# Mutating a nanobody against a cyanobacterial FHA domain

The target was an FHA domain-containing protein from Cyanophyceae, and the sequence used may represent just one domain of it.

Target sequence: MSQPTQPDSVTQLQAHQPRLVHVRTGTVVQIPRHQNVLLMGKPNDHLPPDINVAVFPDADVVSRIHARLVVQDAQLAIEDMGSTNGTYVNGQRLRPGERCSLQVGDWIALGKEDKVTFLLQQE

Starting nanobody (VHH): EVQLVESGGGLVQPGGSLRLSCVGSGRTLSPRSEGWYRQAPGQEPEFLARIFSDGDTGYADSVKGRFTISRDLAKSTVYLQMDYLKPEDTAVYYCNALVRGYRGGAWGQGTQVTVSS

Co-folded model of the target and the binder:
């Protein structure tokens, strides 16, 4: 995709929010502006996920408490929360305790390296 | 370095067909998935279709039944067959590949498709 190359007269406030796009379906998942930590996974009785992946195909490979997105100064990072099948960034499985910084264009897979996969985009 | 090159775009009349090709080189020999997107002037990029390593596919509702993604692994090529084209299909079409170890995935430079009478 093309890169923005010039400043515009309108500030970039609304146009630069990150979003996740589910690669198999094209479904856009917005990342809320005012939360610093967003849990990714499947519904359970105790701690509902902020990003519910149960609605996507192949979600059976995803743990109920799978990963979290961490928002720091307009930067995103992802951590695996002890998932059974792992969390992958650009095809590489995260190590235990690893917090991986994300950039636009990165792709994130939960559970299997090519199953529940999202592409990180900037509006 | 991973490189993708789109081809097959052009001018076509409404109701016509085109087949786009996306040829990969470098480390695209075993991508995890490949897909097509398009962007019209003044519009947001739009997902169209994606094919996965196991052969499964996904399509946007706007193109289901008209567009078909396919792949020739021997040629490292992904195709988008576009049938029953409409003026609103006019856009630059981009292919994308998710390749292990590559941040950002790989994108082609785009091929223009224009549908007009």
């Amino acid at each position: 995709m093309s890169q923005p190359t010039q400043p515009d007269s309108v500030t970039q406030l609304q146009a630069h929010q990150p979003r996740l796009v589910h690669v198999r379906t094209g479904t856009v998942v917005q990342i809320p502006r005012h939360q610093n930590v967003l849990l990714m996974g499947k519904p359970n009785d105790h701690l509902p996920p902020d990003i519910n992946v149960a609605v996507f195909p192949d979600a059976d490979v995803v743990s109920r408490i799978h990963a979290r997105l961490v928002v720091q100064d307009a930067q995103l990072a992802i951590e695996d929360m002890g998932s059974t099948n792992g969390t992958y960034v650009n095809g590489q499985r995260l190590r235990p305790g690893e917090r991986c910084s994300l950039q636009v264009g990165d792709w994130i897979a939960l559970g299997k390296e090519d199953k529940v996969t999202f592409l990180l985009q900037q509006e | 370095e991973v490189q993708l090159v789109e081809s097959g775009g052009g001018l076509v009349q409404p109701g016509g067909s085109l087949r786009l090709s996306c040829v990969g080189s470098g480390r695209t020999l075993s991508p995890r998935s490949e897909g097509w997107y398009r962007q019209a002037p003044g519009q947001e990029p739009e997902f169209l279709a994606r094919i996965f390593s196991d052969g499964d596919t996904g399509y946007a509702d706007s193109v289901k039944g008209r567009f078909t993604i396919s792949r020739d692994l021997a040629k490292s090529t992904v195709y988008l067959q576009m049938d029953y084209l409409k003026p609103e299909d006019t856009a630059v079409y981009y292919c994308n590949a998710l390749v292990r170890g590559y941040r950002g995935g790989a994108w082609g430079q785009g091929t223009q498709v224009t549908v007009s009478s």

The site combined a strand carrying target G105, D106 and W107 with loops bearing target V23, R24, N90 and the charged stretch E113, D114 and K115. The nanobody met it with all three binding loops (CDR1, CDR2 and CDR3) and some framework residues. Numbering is sequential along each chain, and residues belong to the binder unless marked as the target's.

Every structure and binding effect here was computed, not measured. A script chose the mutations, and each candidate was built on and compared with the best design so far, called the reference.

## Candidate 1: F52L/D54N

In CDR2, F52 rested against target V23 and R24, while D54 formed a salt bridge with target K115. Changing them to leucine and asparagine improved predicted binding, and this candidate became the reference.

The pose shifted. L52 kept target R24, N54 only grazed target K115, and D56 lost its salt bridge to target R24. In return, R50 gained a hydrogen bond to the backbone of target V23 and contact with target R24, while L98 reached target V23. The new fit may have outweighed the lost charge pairs, though neither mutation was tested alone.

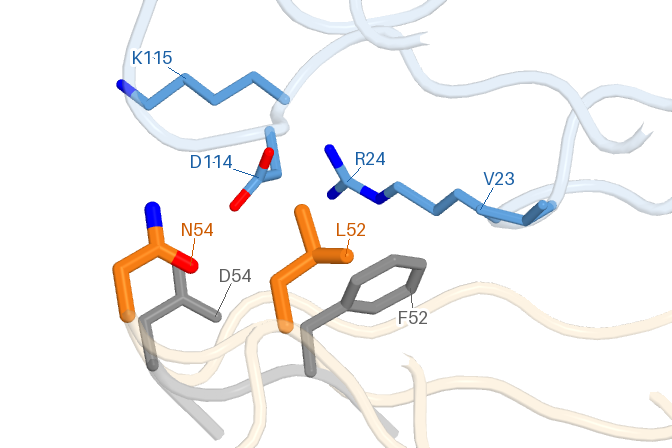
F52L/D54N near target V23, R24, D114 and K115, with old side chains in gray, new ones in orange and target residues in blue. Only one of the repeated predictions is pictured each time, with dashes for its possible hydrogen bonds; only those that persist from model to model count as bonds in the text.

## Candidate 2: R103F

R103 in CDR3 lay along target Q103, G105 and D106, hydrogen bonding to the glutamine and forming a salt bridge with the aspartate. With phenylalanine there, the candidate ranked far worse.

No reliable pose emerged. An aromatic ring offers neither positive charge nor hydrogen bond donors, which probably made it a poor partner for this polar patch.

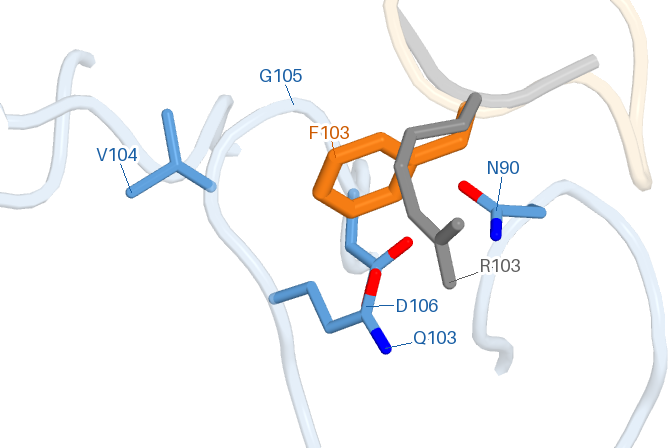
R103F overlaid on the reference pose, near target Q103, G105 and D106.

## Candidate 3: V99M/R103K

Here R103, the partner of target D106, became lysine, and V99, which only brushed target N90 and W107, became methionine. The predicted effect was strongly negative.

The nanobody could not be placed with confidence. Lysine keeps the charge but lacks arginine's flat, multiply hydrogen-bonding tip, so charge alone may not have sufficed. The longer methionine could also have been responsible.

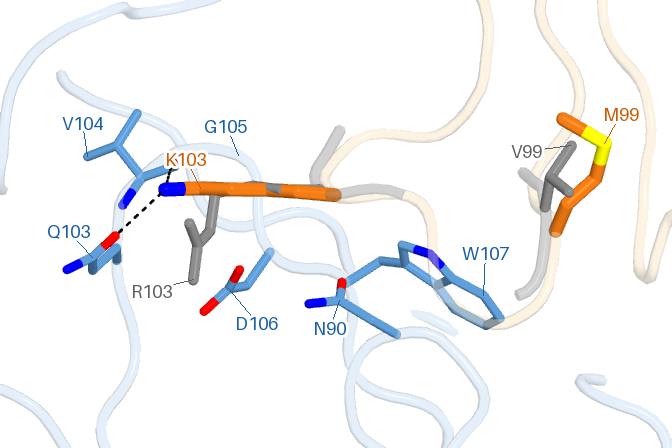
V99M/R103K with target N90, Q103, D106 and W107.

## Candidate 4: L98V

L98 in CDR3 made hydrophobic contact with target V23 and W107. Shortening it to valine was predicted to diminish binding sharply.

The pose became uncertain. Valine is also nonpolar, but it branches closer to the backbone and may have been unable to span both target residues.

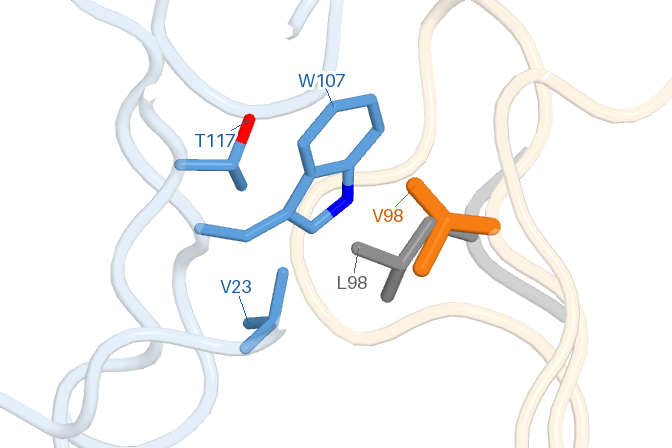
L98V overlaid on the reference pose, beside target V23, W107 and T117.

## Candidate 5: G101R

G101 in CDR3 shared a backbone-to-backbone hydrogen bond with target N90. The arginine candidate scored far below the reference.

It had no dependable pose. Glycine allows backbone angles that other residues disfavor, and the loop may have needed that freedom to make its bond.

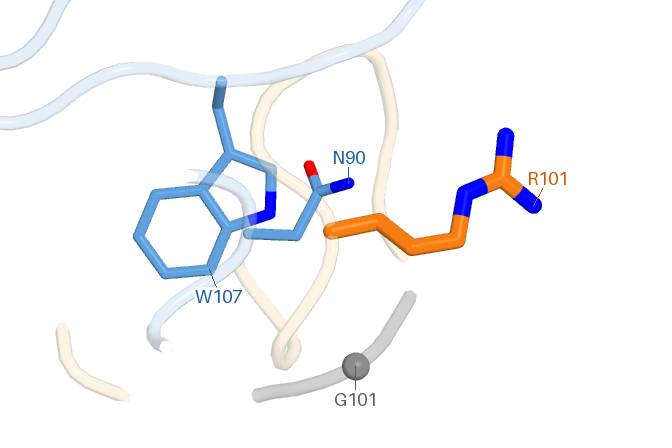
G101R on the reference pose, with target N90 and W107.

## Candidate 6: R32F

R32 in CDR1 leaned on target W107 and D114, forming a salt bridge with the latter. Replacing it with phenylalanine was predicted to boost binding, and the mutation was carried forward.

F32 packed against target W107, E113 and D114. Nearby, L52 gained contact with target D114, and S53 hydrogen bonded to that aspartate through both backbone and side chain. The ring likely suited the tryptophan's broad nonpolar surface, while serine took over as a polar partner for the aspartate.

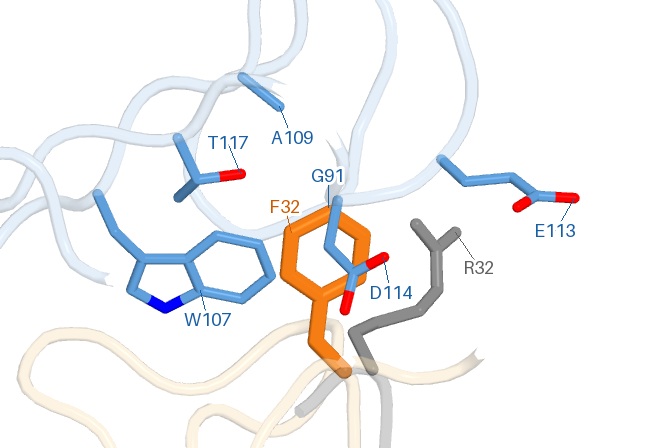
R32F among target W107, A109, E113 and D114.

## Candidate 7: G58R/Y102R

Arginines replaced G58 in CDR2, which scarcely reached target R24, and Y102 in CDR3, whose backbone hydrogen bonded to target W107. Predicted binding was greatly reduced.

With no trustworthy pose, the cause stayed open. Position 58 added bulk and charge near a target arginine, while the change at 102 might have disturbed the loop's shape.

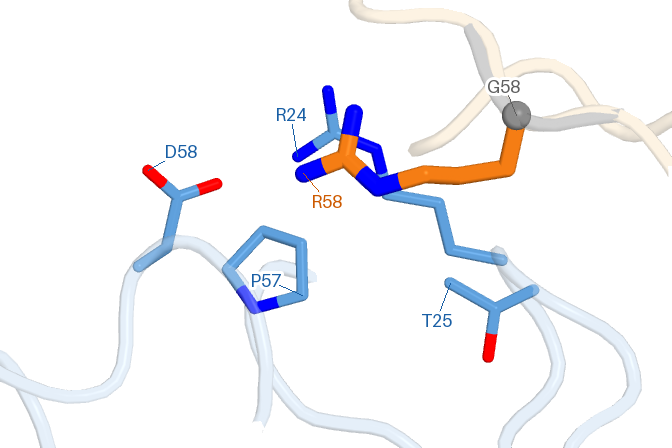
G58R from this pair, overlaid on the reference pose near target R24, T25 and D58.

## Candidate 8: S53Y/L98M

S53, hydrogen bonded twice to target D114, became tyrosine, and L98, resting on target W107, became methionine. This pair ranked far worse than the reference.

Its placement was unresolved. Tyrosine holds its hydroxyl much farther out than serine, and methionine lacks leucine's branched shape, so either could have spoiled a close fit.

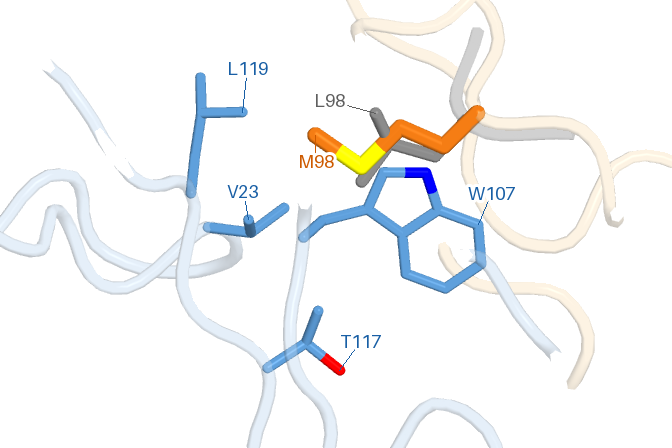
L98M from this pair, with target V23, W107, T117 and L119.

## Candidate 9: S53N/G104T

Asparagine replaced S53 beside target D114, and threonine replaced G104, a CDR3 residue bonded backbone to backbone with target G105. Together they had a large negative predicted effect.

No convincing complex was modelled. A branched side chain may have crowded the two backbones apart, although losing the serine hydroxyl was another possible cause.

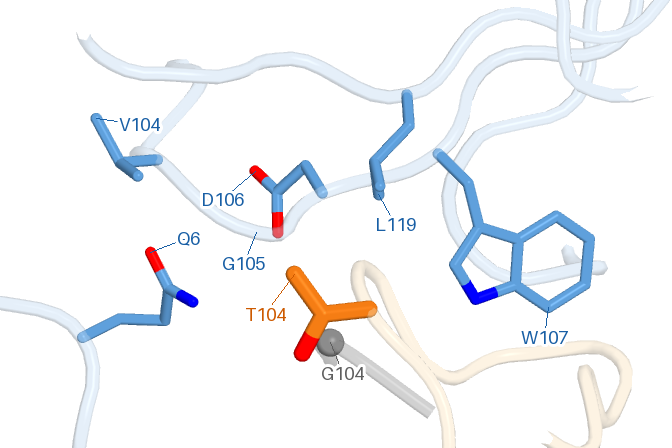
G104T from this pair on the reference pose, near target G105, D106 and W107.

## Candidate 10: R100Y

R100 in CDR3 touched target G91 and hydrogen bonded to its backbone. With tyrosine in its place, predicted binding was essentially unchanged, and the reference kept its arginine.

Y100 lost the hydrogen bond but lay against both target G91 and Q92, plausibly an even trade.

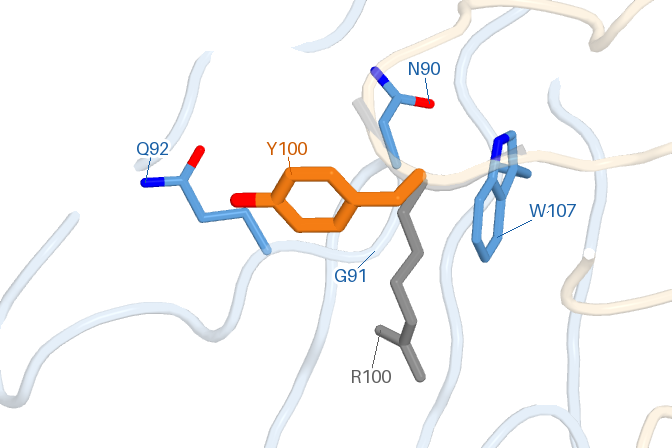
R100Y beside target N90, G91, Q92 and W107.

## Candidate 11: G58R

G58, in glancing contact with target R24, was now changed to arginine by itself. The candidate scored far below the reference.

Its pose was unreliable, showing that G58R alone was enough to unsettle this reference. Perhaps the long, positive side chain could not be accommodated near target R24 as the nanobody then sat.

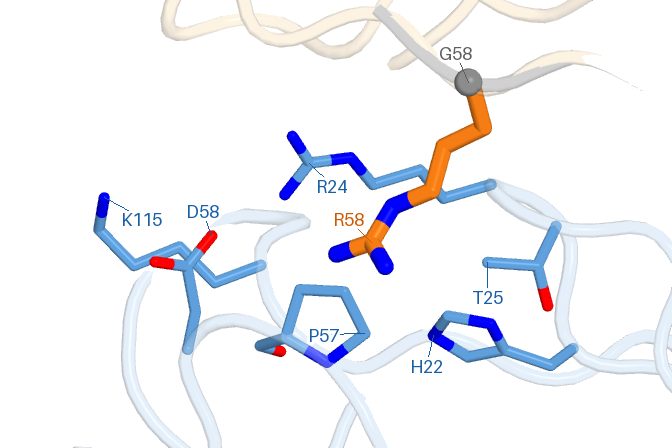
G58R overlaid on the reference pose, with target R24, D58 and K115.

## Candidate 12: R50W/S53H

R50 in CDR2 contacted target V23 and R24 and hydrogen bonded to the valine's backbone, while S53 bonded to target D114. Swapping them for tryptophan and histidine was predicted to diminish binding severely.

No pose could be assigned confidently. Two rigid rings may have disrupted the hydrogen bonds to both target loops, but their effects could not be separated.

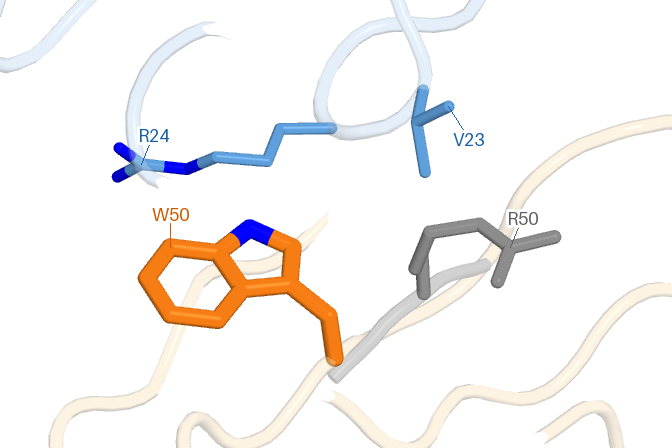
R50W from this pair, next to target V23 and R24.

## Candidate 13: L98F

L98, which sat against target W107, was enlarged to phenylalanine. The result ranked far worse.

It lacked a credible pose. Although a ring near this tryptophan had helped at position 32, position 98 apparently needed a particular shape, since both smaller valine and larger phenylalanine fared poorly.

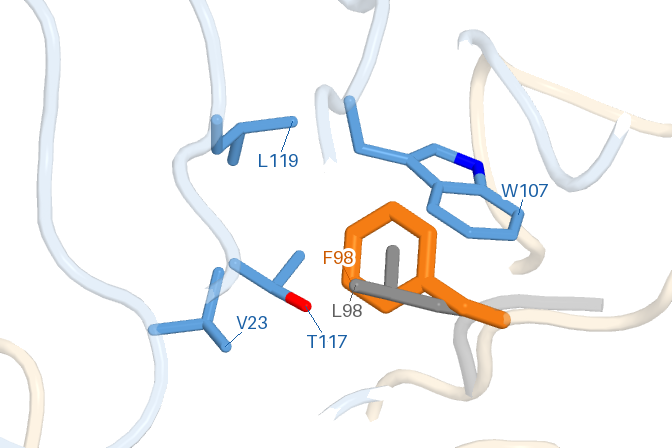
L98F on the reference pose, among target V23, W107, T117 and L119.

## Candidate 14: Y59R

Y59 in CDR2 made only marginal contact with target R24 and T25. An arginine there scored about level with the reference and was not kept.

R59 skimmed the same two residues, suggesting that this side chain contributed little to the interface.

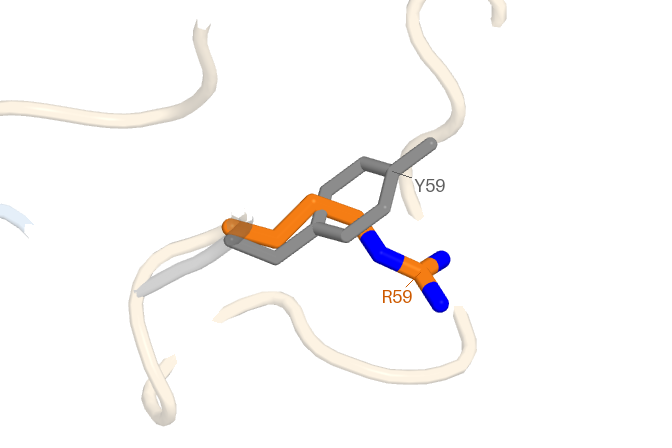
Y59R, with no target residue close enough to be drawn.

## Candidate 15: L52F/Y102R

L52, in contact with target R24 and D114, reverted to phenylalanine, while Y102, backbone bonded to target W107, became arginine. The predicted effect was heavily negative.

There was no reliable complex to inspect. Phenylalanine may no longer have fitted at 52, or CDR3 may have needed its tyrosine. Y102R had appeared only in pairs, so its own effect remained unknown.

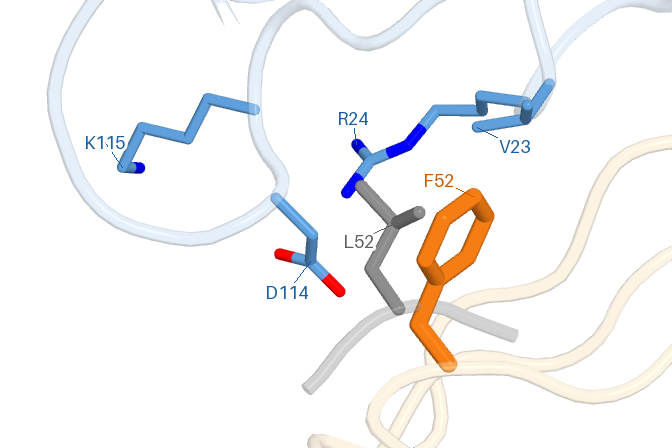
L52F from this pair, with target V23, R24, D114 and K115.

## Candidate 16: T57V/R103T

Valine replaced T57 in CDR2, whose backbone bonded to target R24, and threonine replaced R103, which lay across target Q103 and G105 and paired with target D106. Predicted binding was sharply reduced.

The pose was again in doubt. Short, neutral threonine cannot form the salt bridge, an explanation consistent with R103F, though T57V may have contributed.

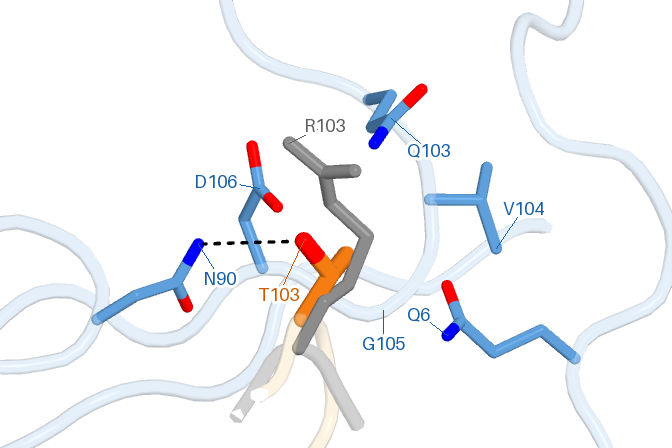
R103T from this pair, near target Q103, G105 and D106.

## Candidate 17: G58R/G105L

Two binder glycines gained side chains. G58, just grazing target R24, became arginine, and G105 in CDR3, just grazing target W107, became leucine. The candidate ranked better and became the reference.

The pose shifted, with L105 settling against target V23. R58 formed a salt bridge with target D58 and packed on target R24, despite the nearby positive charges of target R24 and K115. S33 gained a hydrogen bond to target D114, and framework Y37 bonded to the backbones of target V23 and R24. Meanwhile, F47 left target T25 and G26, and R50 lost its bond to target V23.

Because G58R alone had ranked far worse, G105L changed how it was tolerated, perhaps by favoring a pose in which the arginine could reach an acidic partner. G105L was not tested alone, so whether R58 added anything remained unclear.

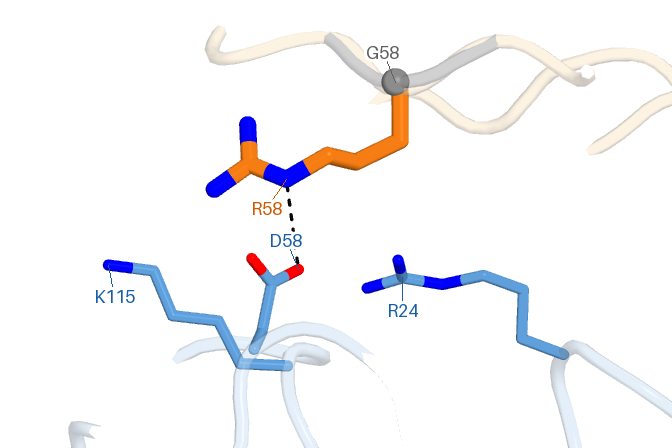
G58R from this pair, with the previous binder overlaid on the new pose near target R24, D58 and K115.

## Candidate 18: R103H

R103 still stretched over target Q103 and G105 to its salt bridge with target D106. With histidine there, the candidate scored far below the reference.

No confident placement was found. Histidine is shorter and mostly uncharged at neutral pH, so it probably could not reproduce arginine's combination of reach, charge and hydrogen bonding.

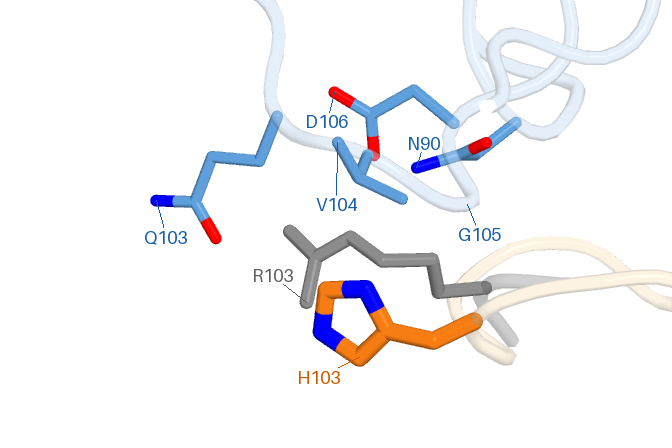
R103H overlaid on the reference pose, beside target Q103, G105 and D106.

## The final design: R32F/F52L/D54N/G58R/G105L

Candidate 17 was the best overall. It ranked far better than the starting nanobody, and its interface was predicted with confidence.

Final sequence: EVQLVESGGGLVQPGGSLRLSCVGSGRTLSPFSEGWYRQAPGQEPEFLARILSNGDTRYADSVKGRFTISRDLAKSTVYLQMDYLKPEDTAVYYCNALVRGYRGLAWGQGTQVTVSS

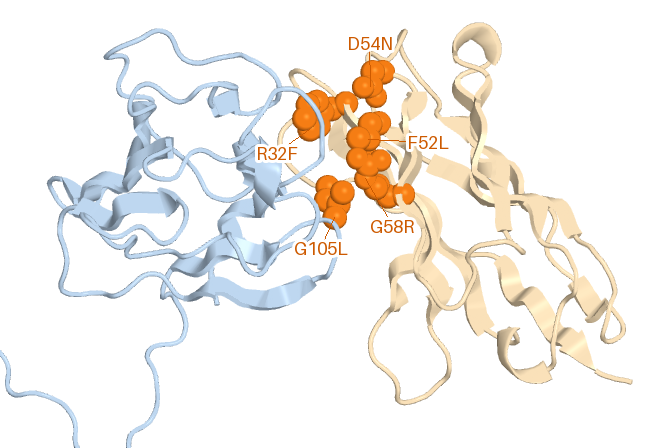
The whole final complex, with the target in pale blue, the binder in pale orange and side chains that differ from the start as orange spheres.

## What this target wants from a binder

The predictions favored well-fitted hydrophobic side chains around target W107 and V23: an aromatic ring at binder position 32 on the tryptophan, leucine at 105 on the valine, and leucine at 98 touching both. Beside this patch, they favored arginine at 103 paired with target D106, and CDR3 backbone hydrogen bonds from G101, Y102 and G104 to target N90, W107 and G105, respectively.

At the acidic target residues E113 and D114, the preferred design offered small polar partners in S33, S53 and N54, a salt bridge from R50 and packing from L52. Framework Y37 and F47 lay against target R24. Arginine at 58 reached target D58, but was favored only alongside L105.

The predictions argued against resizing L98, replacing R103 or putting a large side chain on G101. Larger residues at 50, 53 and 104, and arginine at 102, also looked risky, though that evidence came only from paired mutations. Positions 59 and 100 each tolerated the one substitution tried, making them the likeliest places to vary without reducing predicted binding.